# Nanobody variants against a Tannerella forsythia CRISPR-associated protein

A surface that mixes nonpolar patches, charged side chains and exposed backbone requires a binder to exclude water without stranding polar groups. This site on a CRISPR-associated protein from Tannerella forsythia posed that problem across helices, loops and a short stretch of strand. No binding measurements entered this account, and every structure and outcome was computed.

Target sequence: MLINLSNHPFPEWSERQKKEAWRLFGEVEDWHFPPIDPESTASEIEKLAEDYFQKLAVRIASIPDVAIHLMGEMTFSFALLKKLQESKIDCYASTANRNVNILASGEKVVRFDFVKFRKYG

Starting nanobody sequence: QVQLVESGGGLVQPGGSLRLSCVASGFIVSPDTLLVLGWFRQAPGKEREGLSLIFINLGGRTSYSDSVKGRFTISRDNAKNTVYLQMNSLKPEDTAVYYCVAIKTRGSRREVYWGQGTQVTVSS

Modelled complex:
């Protein structure tokens, strides 16, 4: 199972990303990525990360094969990642090609095309 | 061989308290393996629900589900190889079979061991 803790819920994933997730992890369960207030202190972020870690740990405790897809605001994501790795929970991010198309109006349209799941080190 | 034996279940009135015990034995812990003990419950017609964990290799760090946070407390007695669940302010919806669980983690792989369960009934 893959827990998706990101701003991109599983129904919005490309068919390529959905198939790769199924192949590597099986089912995907969406979790709401918390809104991170730009005014929040480092201590507030650490507390939020601890709160999410506790909920995740209890949720996945009985799941034999589980990983966390973690992508979002960097300070929260890093604080949470450290806690998950200390608990021997594998974490992944998605990689993508960034494609830019310039419209006739001059506007830029940026598209991200999924490439792979990369394990955090 | 890992063995988990629960006790302390029974009948209690709403607002009452119970303390569950789980004697855990047969664990081989290495530096590469995380050992977690905890409590789950299963009410009639419902799925098994995780309640609380204690991380043996991480200084006894604890975790709680939102449904029991503030009412239930997990603790351990290293000398007796025993994990406790103190349950306070019990409600009829806490009626379930309570299971001790042990989880051995190697990377992303988890080996999960269940006790036999102990019945807790909250009724007037």
């Amino acid at each position: 199972m893959l827990i998706n803790l990101s701003n991109h819920p599983f129904p919005e994933w490309s068919e390529r990303q959905k198939k790769e997730a199924w192949r590597l992890f099986g089912e995907v369960e969406d979790w709401h990525f918390p809104p991170i207030d730009p005014e929040s202190t480092a201590s507030e972020i650490e507390k939020l990360a601890e709160d999410y870690f506790q909920k995740l740990a209890v949720r996945i405790a009985s799941i034999p094969d589980v990983a966390i897809h973690l992508m979002g605001e960097m300070t929260f994501s890093f604080a949470l990642l450290k806690k998950l790795q200390e608990s021997k929970i594998d974490c992944y991010a998605s990689t993508a090609n960034r494609n830019v198309n310039i419209l006739a109006s001059g506007e830029k349209v940026v598209r991200f095309d999924f490439v792979k799941f990369r394990k955090y080190g | 061989q890992v063995q988990l034996v629960e006790s302390g279940g029974g009948l209690v009135q709403p607002g009452g308290s119970l303390r569950l015990s789980c004697v855990a034995s047969g664990f081989i812990v290495s530096p590469d393996t995380l050992l977690v003990l905890g409590w789950f419950r299963q009410a009639p017609g419902k799925e098994r629900e995780g309640l609380s964990l204690i991380f043996i290799n991480l200084g006894g760090r604890t975790s709680y589900s939102d449904s029991v946070k503030g009412r239930f407390t997990i603790s351990r007695d290293n000398a007796k190889n025993t994990v406790y669940l103190q349950m306070n302010s019990l409600k009829p919806e806490d009626t379930a079979v309570y299971y001790c669980v042990a989880i051995k983690t190697r990377g992303s792989r988890r080996e999960v061991y269940w006790g036999q369960g102990t019945q807790v009934t909250v009724s007037s």

Numbering ran sequentially along each chain, without an antibody scheme. All mutations were made in the binder, each trial starting from the template, the best design up to that point.

Initially, the binder's CDR2 and nearby framework covered the target helix spanning E50 to A61. CDR3 reached the target segments around P64 and K88.

## Trial 1. F55M and R110K

With F55M and R110K introduced, the template remained the better predicted binder. Binder M55 rested against target F53, as F55 had. Binder R110 had contacted target I60 and P64, with a backbone-to-backbone hydrogen bond to P64. K110 still touched P64 but hydrogen-bonded to the I60 backbone instead. Either this exchange or the missing aromatic ring could have been responsible.

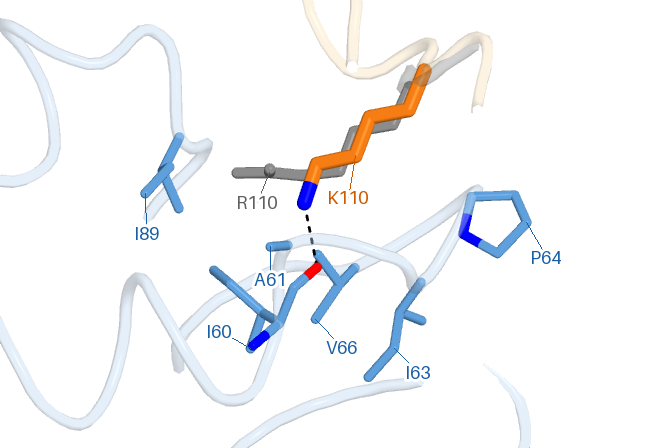
R110K beside target I60, P64 and V66, with the old side chain gray, the new one orange and target residues blue. The close-ups each come from a single predicted structure, whose polar contacts are dashed; the text follows the consensus of the predictions, so the two can differ.

## Trial 2. F55Q and R61W

For F55Q with R61W, predicted binding moved downward. Binder F55 and R61 had both lain against target F53, and R61 had formed a salt bridge with target E50, although near the like charge of target K83. The variant could not be placed reliably, so lost packing or charge pairing was only a possible cause.

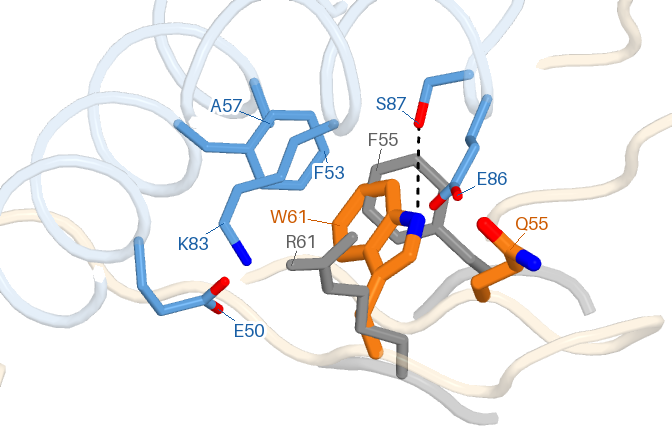
R61W and F55Q with target E50, F53, A57 and K83.

## Trial 3. R110N

The binder bearing R110N was predicted to engage the target far less tightly than the template. No dependable binding geometry emerged. In this template, the long arginine may have helped seat CDR3 against target I60 and P64.

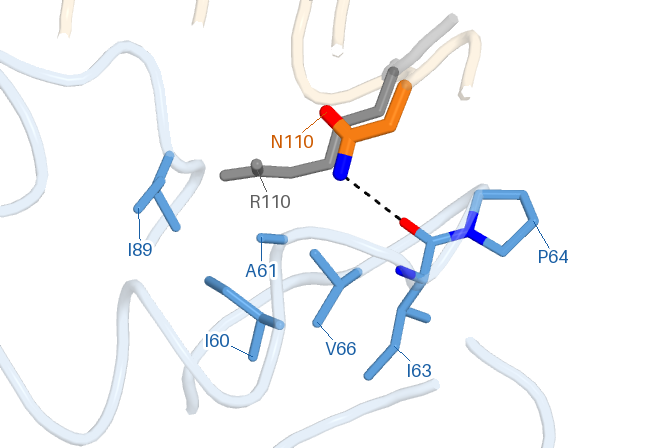
R110N near target I60, A61, I63 and P64.

## Trial 4. T105V and R110N

Compared with the template, T105V and R110N produced far looser predicted binding. Binder T105 had leaned on target K88, and valine kept its branched shape without the hydroxyl. The new contacts were uncertain, but T105V evidently did not rescue R110N.

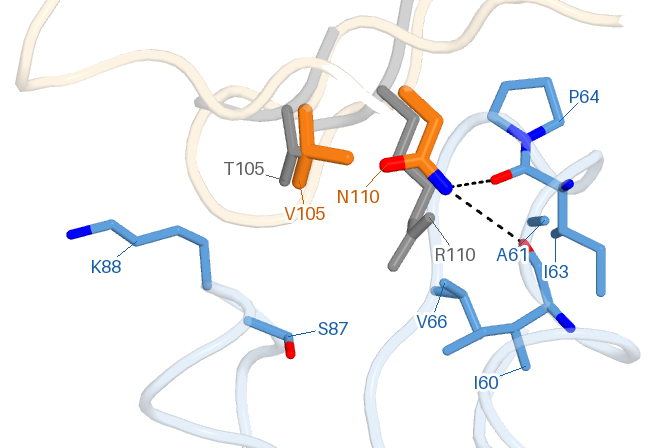
R110N and T105V with target I60, P64, S87 and K88.

## Trial 5. R61Y and S108N

The R61Y and S108N variant's modelled engagement faded sharply. Tyrosine removed the charge that had paired with target E50, while asparagine replaced a small serine hydrogen-bonded to target D90. Without a trustworthy complex, neither explanation could be preferred.

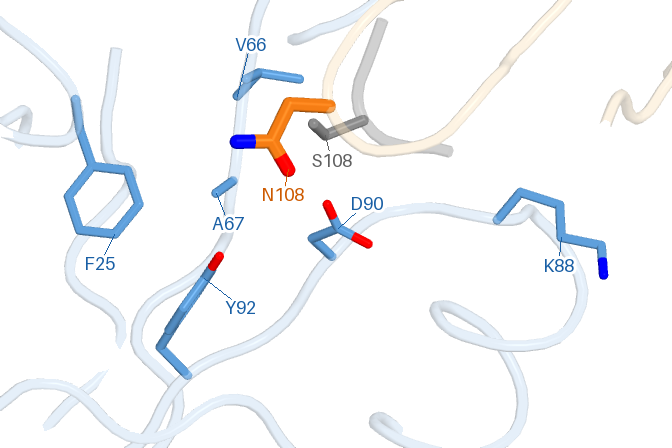
S108N among target V66, K88 and D90.

## Trial 6. R61I and G107H

R61I with G107H was predicted to be a large setback. Binder G107 had only grazed target K88, and the variant's placement was unresolved. Isoleucine could not form the salt bridge to target E50, though replacing a flexible glycine might also have strained CDR3.

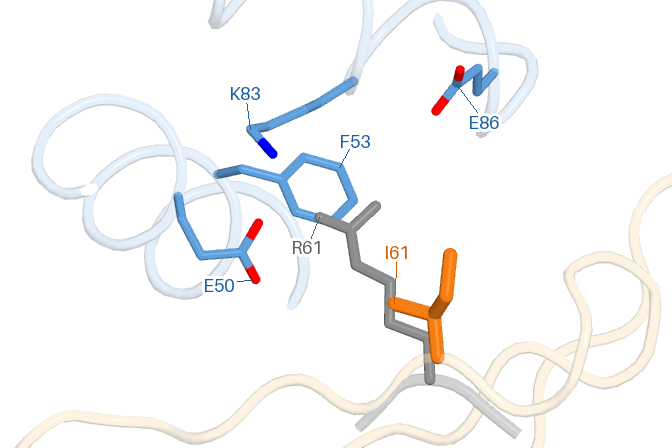
R61I beside target E50, F53, K83 and E86.

## Trial 7. D32M and S108E

When D32M and S108E were applied, the template was still expected to bind better. Binder position 32 made no consistent contact before or after. Binder E108 lost the serine's hydrogen bond and packing with target D90, plausibly because two carboxylates repel. A new contact between binder F55 and target S87 did not compensate.

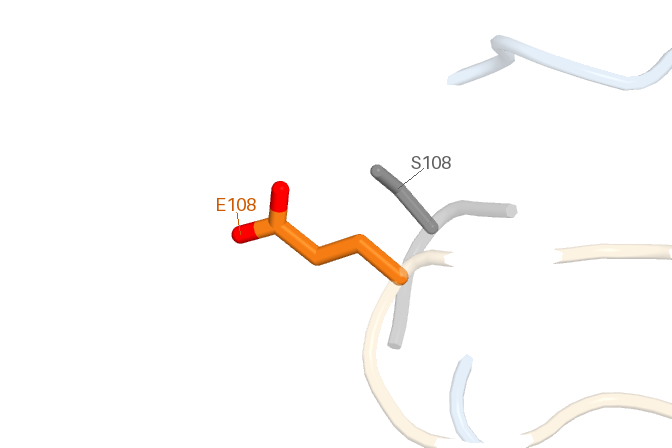
S108E, with the old binder superimposed on the new pose and no target residue near enough to draw.

## Trial 8. R110L

For R110L, predicted binding moved steeply downward. Leucine might have seemed suited to target I60 and P64, which the arginine had contacted, yet no convincing arrangement resulted. Nonpolar character alone appeared insufficient here.

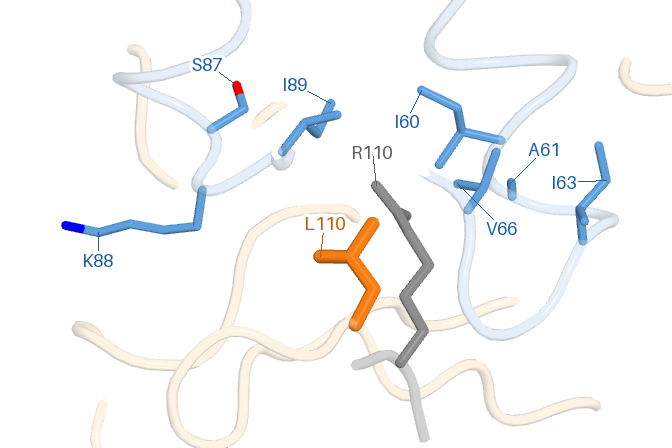
R110L with target I60, I63, V66 and I89.

## Trial 9. R61L

The binder bearing R61L was expected to engage the target much less tightly than the template. Its contacts could not be assigned, but this single mutation isolated the importance of binder R61. Pairing with target E50 while lying against F53 probably outweighed any repulsion from target K83.

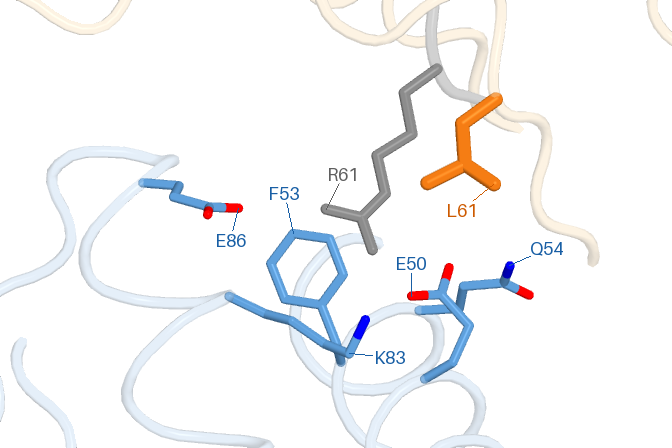
R61L near target E50, F53 and K83.

## Trial 10. F55W and N57Q

Relative to the template, F55W and N57Q produced tighter predicted binding, and both were carried forward. Binder W55 kept the contact with target F53 and also reached target A57, whereas binder position 57 had no persistent partner in either form. The larger ring plausibly covered more of the helix's nonpolar face, although neither mutation was tested alone.

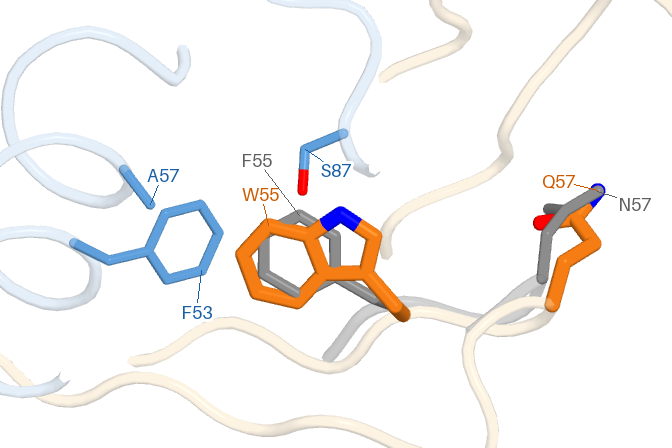
F55W and N57Q with target F53, A57 and S87.

## Trial 11. G107Y and R110N

The G107Y and R110N variant's predicted engagement intensified, and it became the template. Binder N110 retained the arginine's packing and backbone hydrogen bond with target P64, and added hydrogen bonds to the backbone of target I60, A61 and I63. Binder Y107 only brushed target K88, as glycine had, and D90.

Elsewhere, binder S63 and Y64 gained hydrogen bonds with target Q54, binder S108 traded its hydrogen bond to target D90 for one to the V66 backbone, and binder F40 left target A61. A short amide suits exposed backbone, but R110N had fared very poorly in trials 3 and 4. Its effect therefore seemed to depend on the binder's residue at 107, the inherited CDR2 mutations, or both.

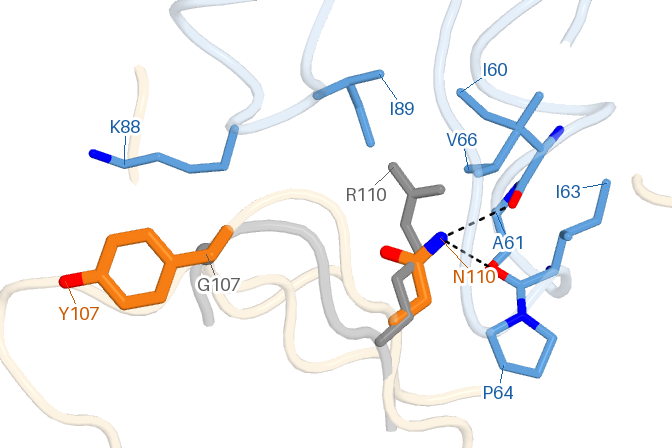
R110N and G107Y with target I60, A61, I63, P64 and K88.

## Trial 12. T105Q and R109I

T105Q with R109I was computed to be a major setback. Binder Q105 gave up the threonine's packing against target K88 and merely skimmed S87. Binder I109, like R109 in this template, hardly reached target P64 and D65. Binder S108 regained its hydrogen bond to target D90, while binder S63 lost its bond to the target Q54 backbone. The lost packing, or removal of a positive charge near target D65, may have contributed.

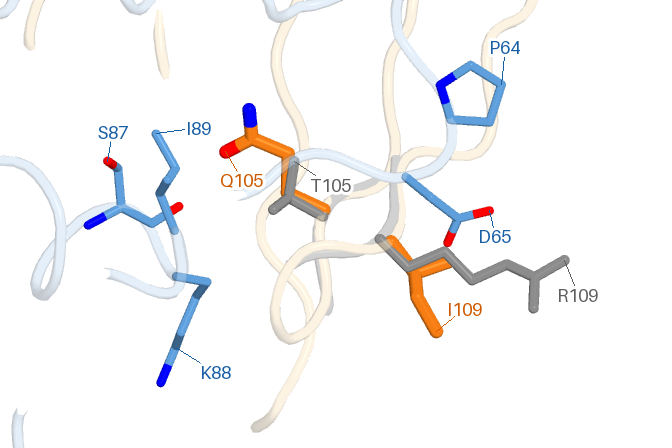
T105Q and R109I beside target P64, D65, S87 and K88.

## Trial 13. Y107N

Once Y107N was introduced, the template was outperformed in predicted binding, and the mutation was kept. Binder N107, like the tyrosine, made only glancing contact with target K88 and D90, and binder N110 lost its hydrogen bond to the target A61 backbone. These contacts did not explain the gain.

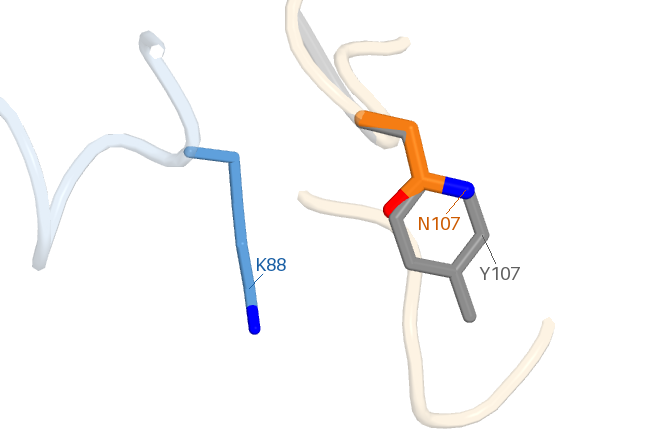
Y107N beside target K88.

## Trial 14. T105D and R109P

For T105D with R109P, modelled binding moved sharply downward. In the template, binder T105 met target K88 and binder R109 formed a salt bridge with target D65. The variant had no reliable placement. Proline removed that charge and may have distorted CDR3, and any attraction between binder D105 and target K88 was apparently insufficient.

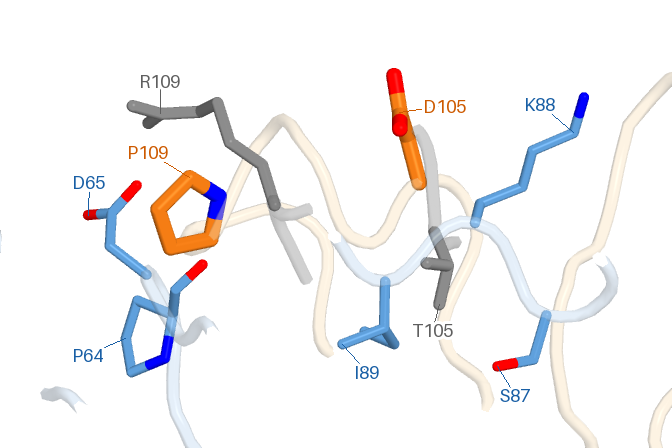
R109P and T105D near target D65 and K88, with the variant superimposed on the earlier design's pose.

## Trial 15. L58D and N110T

The binder bearing L58D and N110T was predicted to hold the target far less tightly than the template. Its orientation remained uncertain. Binder L58 had sat at the edge of target E86 and S87, where aspartate could have been repelled by E86. Threonine also lacked the amide through which binder N110 had bonded to the target I60 and I63 backbone.

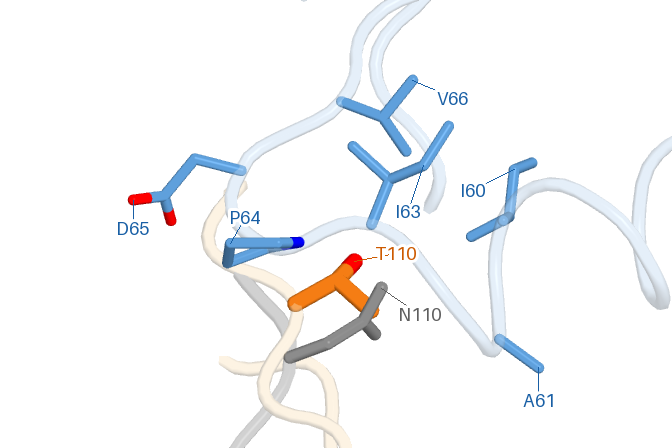
N110T with target I60, I63 and P64.

## Trial 16. T105I and N110M

T105I with N110M was predicted to be a severe setback. Binder I105 lost the contact with target K88, while binder M110 replaced the asparagine's hydrogen bonds with packing against target I60 and I89. Hydrogen bonds from binder K69 to target Q54 and binder S108 to target V66 also disappeared. The added nonpolar contact seemingly could not offset these losses.

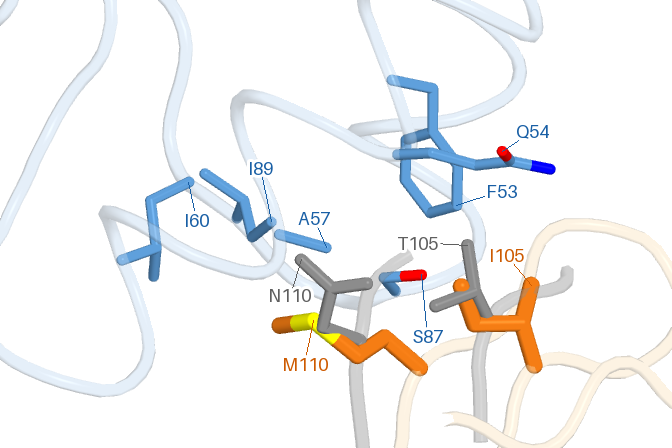
N110M and T105I near target I60, S87 and I89, with the old binder superimposed on the new pose.

## The best design and the target's preferences

The best design came from trial 13 and carried F55W, N57Q, G107N and R110N. It was predicted to bind far better than the starting nanobody, with a confidently modelled interface.

Final sequence: QVQLVESGGGLVQPGGSLRLSCVASGFIVSPDTLLVLGWFRQAPGKEREGLSLIWIQLGGRTSYSDSVKGRFTISRDNAKNTVYLQMNSLKPEDTAVYYCVAIKTRNSRNEVYWGQGTQVTVSS

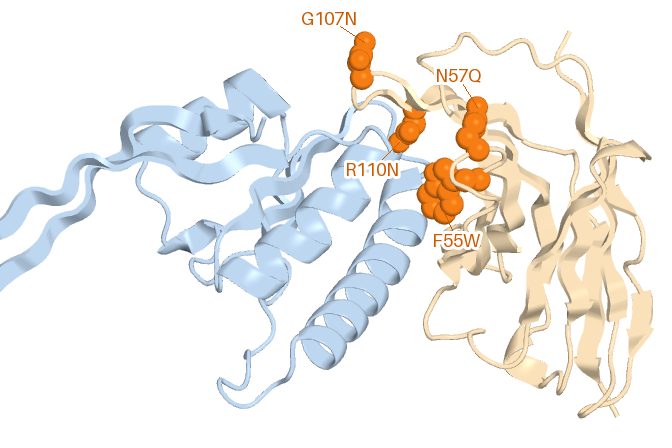
The whole final complex, with the target pale blue, the binder pale orange and side chains that differ from the start as orange spheres.

Along the target helix, the predictions favored a large aromatic residue at binder position 55, covering target F53 and A57, and arginine at binder position 61, pairing with target E50. Binder L53 and I103 supplied further packing and binder K69 paired with target D51, although these positions were never varied.

In CDR3, the predictions favored binder T105 against target K88, a small S108 beside target V66 and D90, and a positive R109 near target D65, with evidence drawn from paired mutations. Asparagine was preferred to tyrosine at binder position 107. At binder position 110, an amide bonding to the target loop's backbone was favored, but only alongside the changes at 55, 57 and 107.

The predictions disfavored uncharged replacements for binder R61 and purely nonpolar side chains at binder position 110. Less conclusively, they argued against acidic residues facing target D90 or E86, and against proline at binder position 109.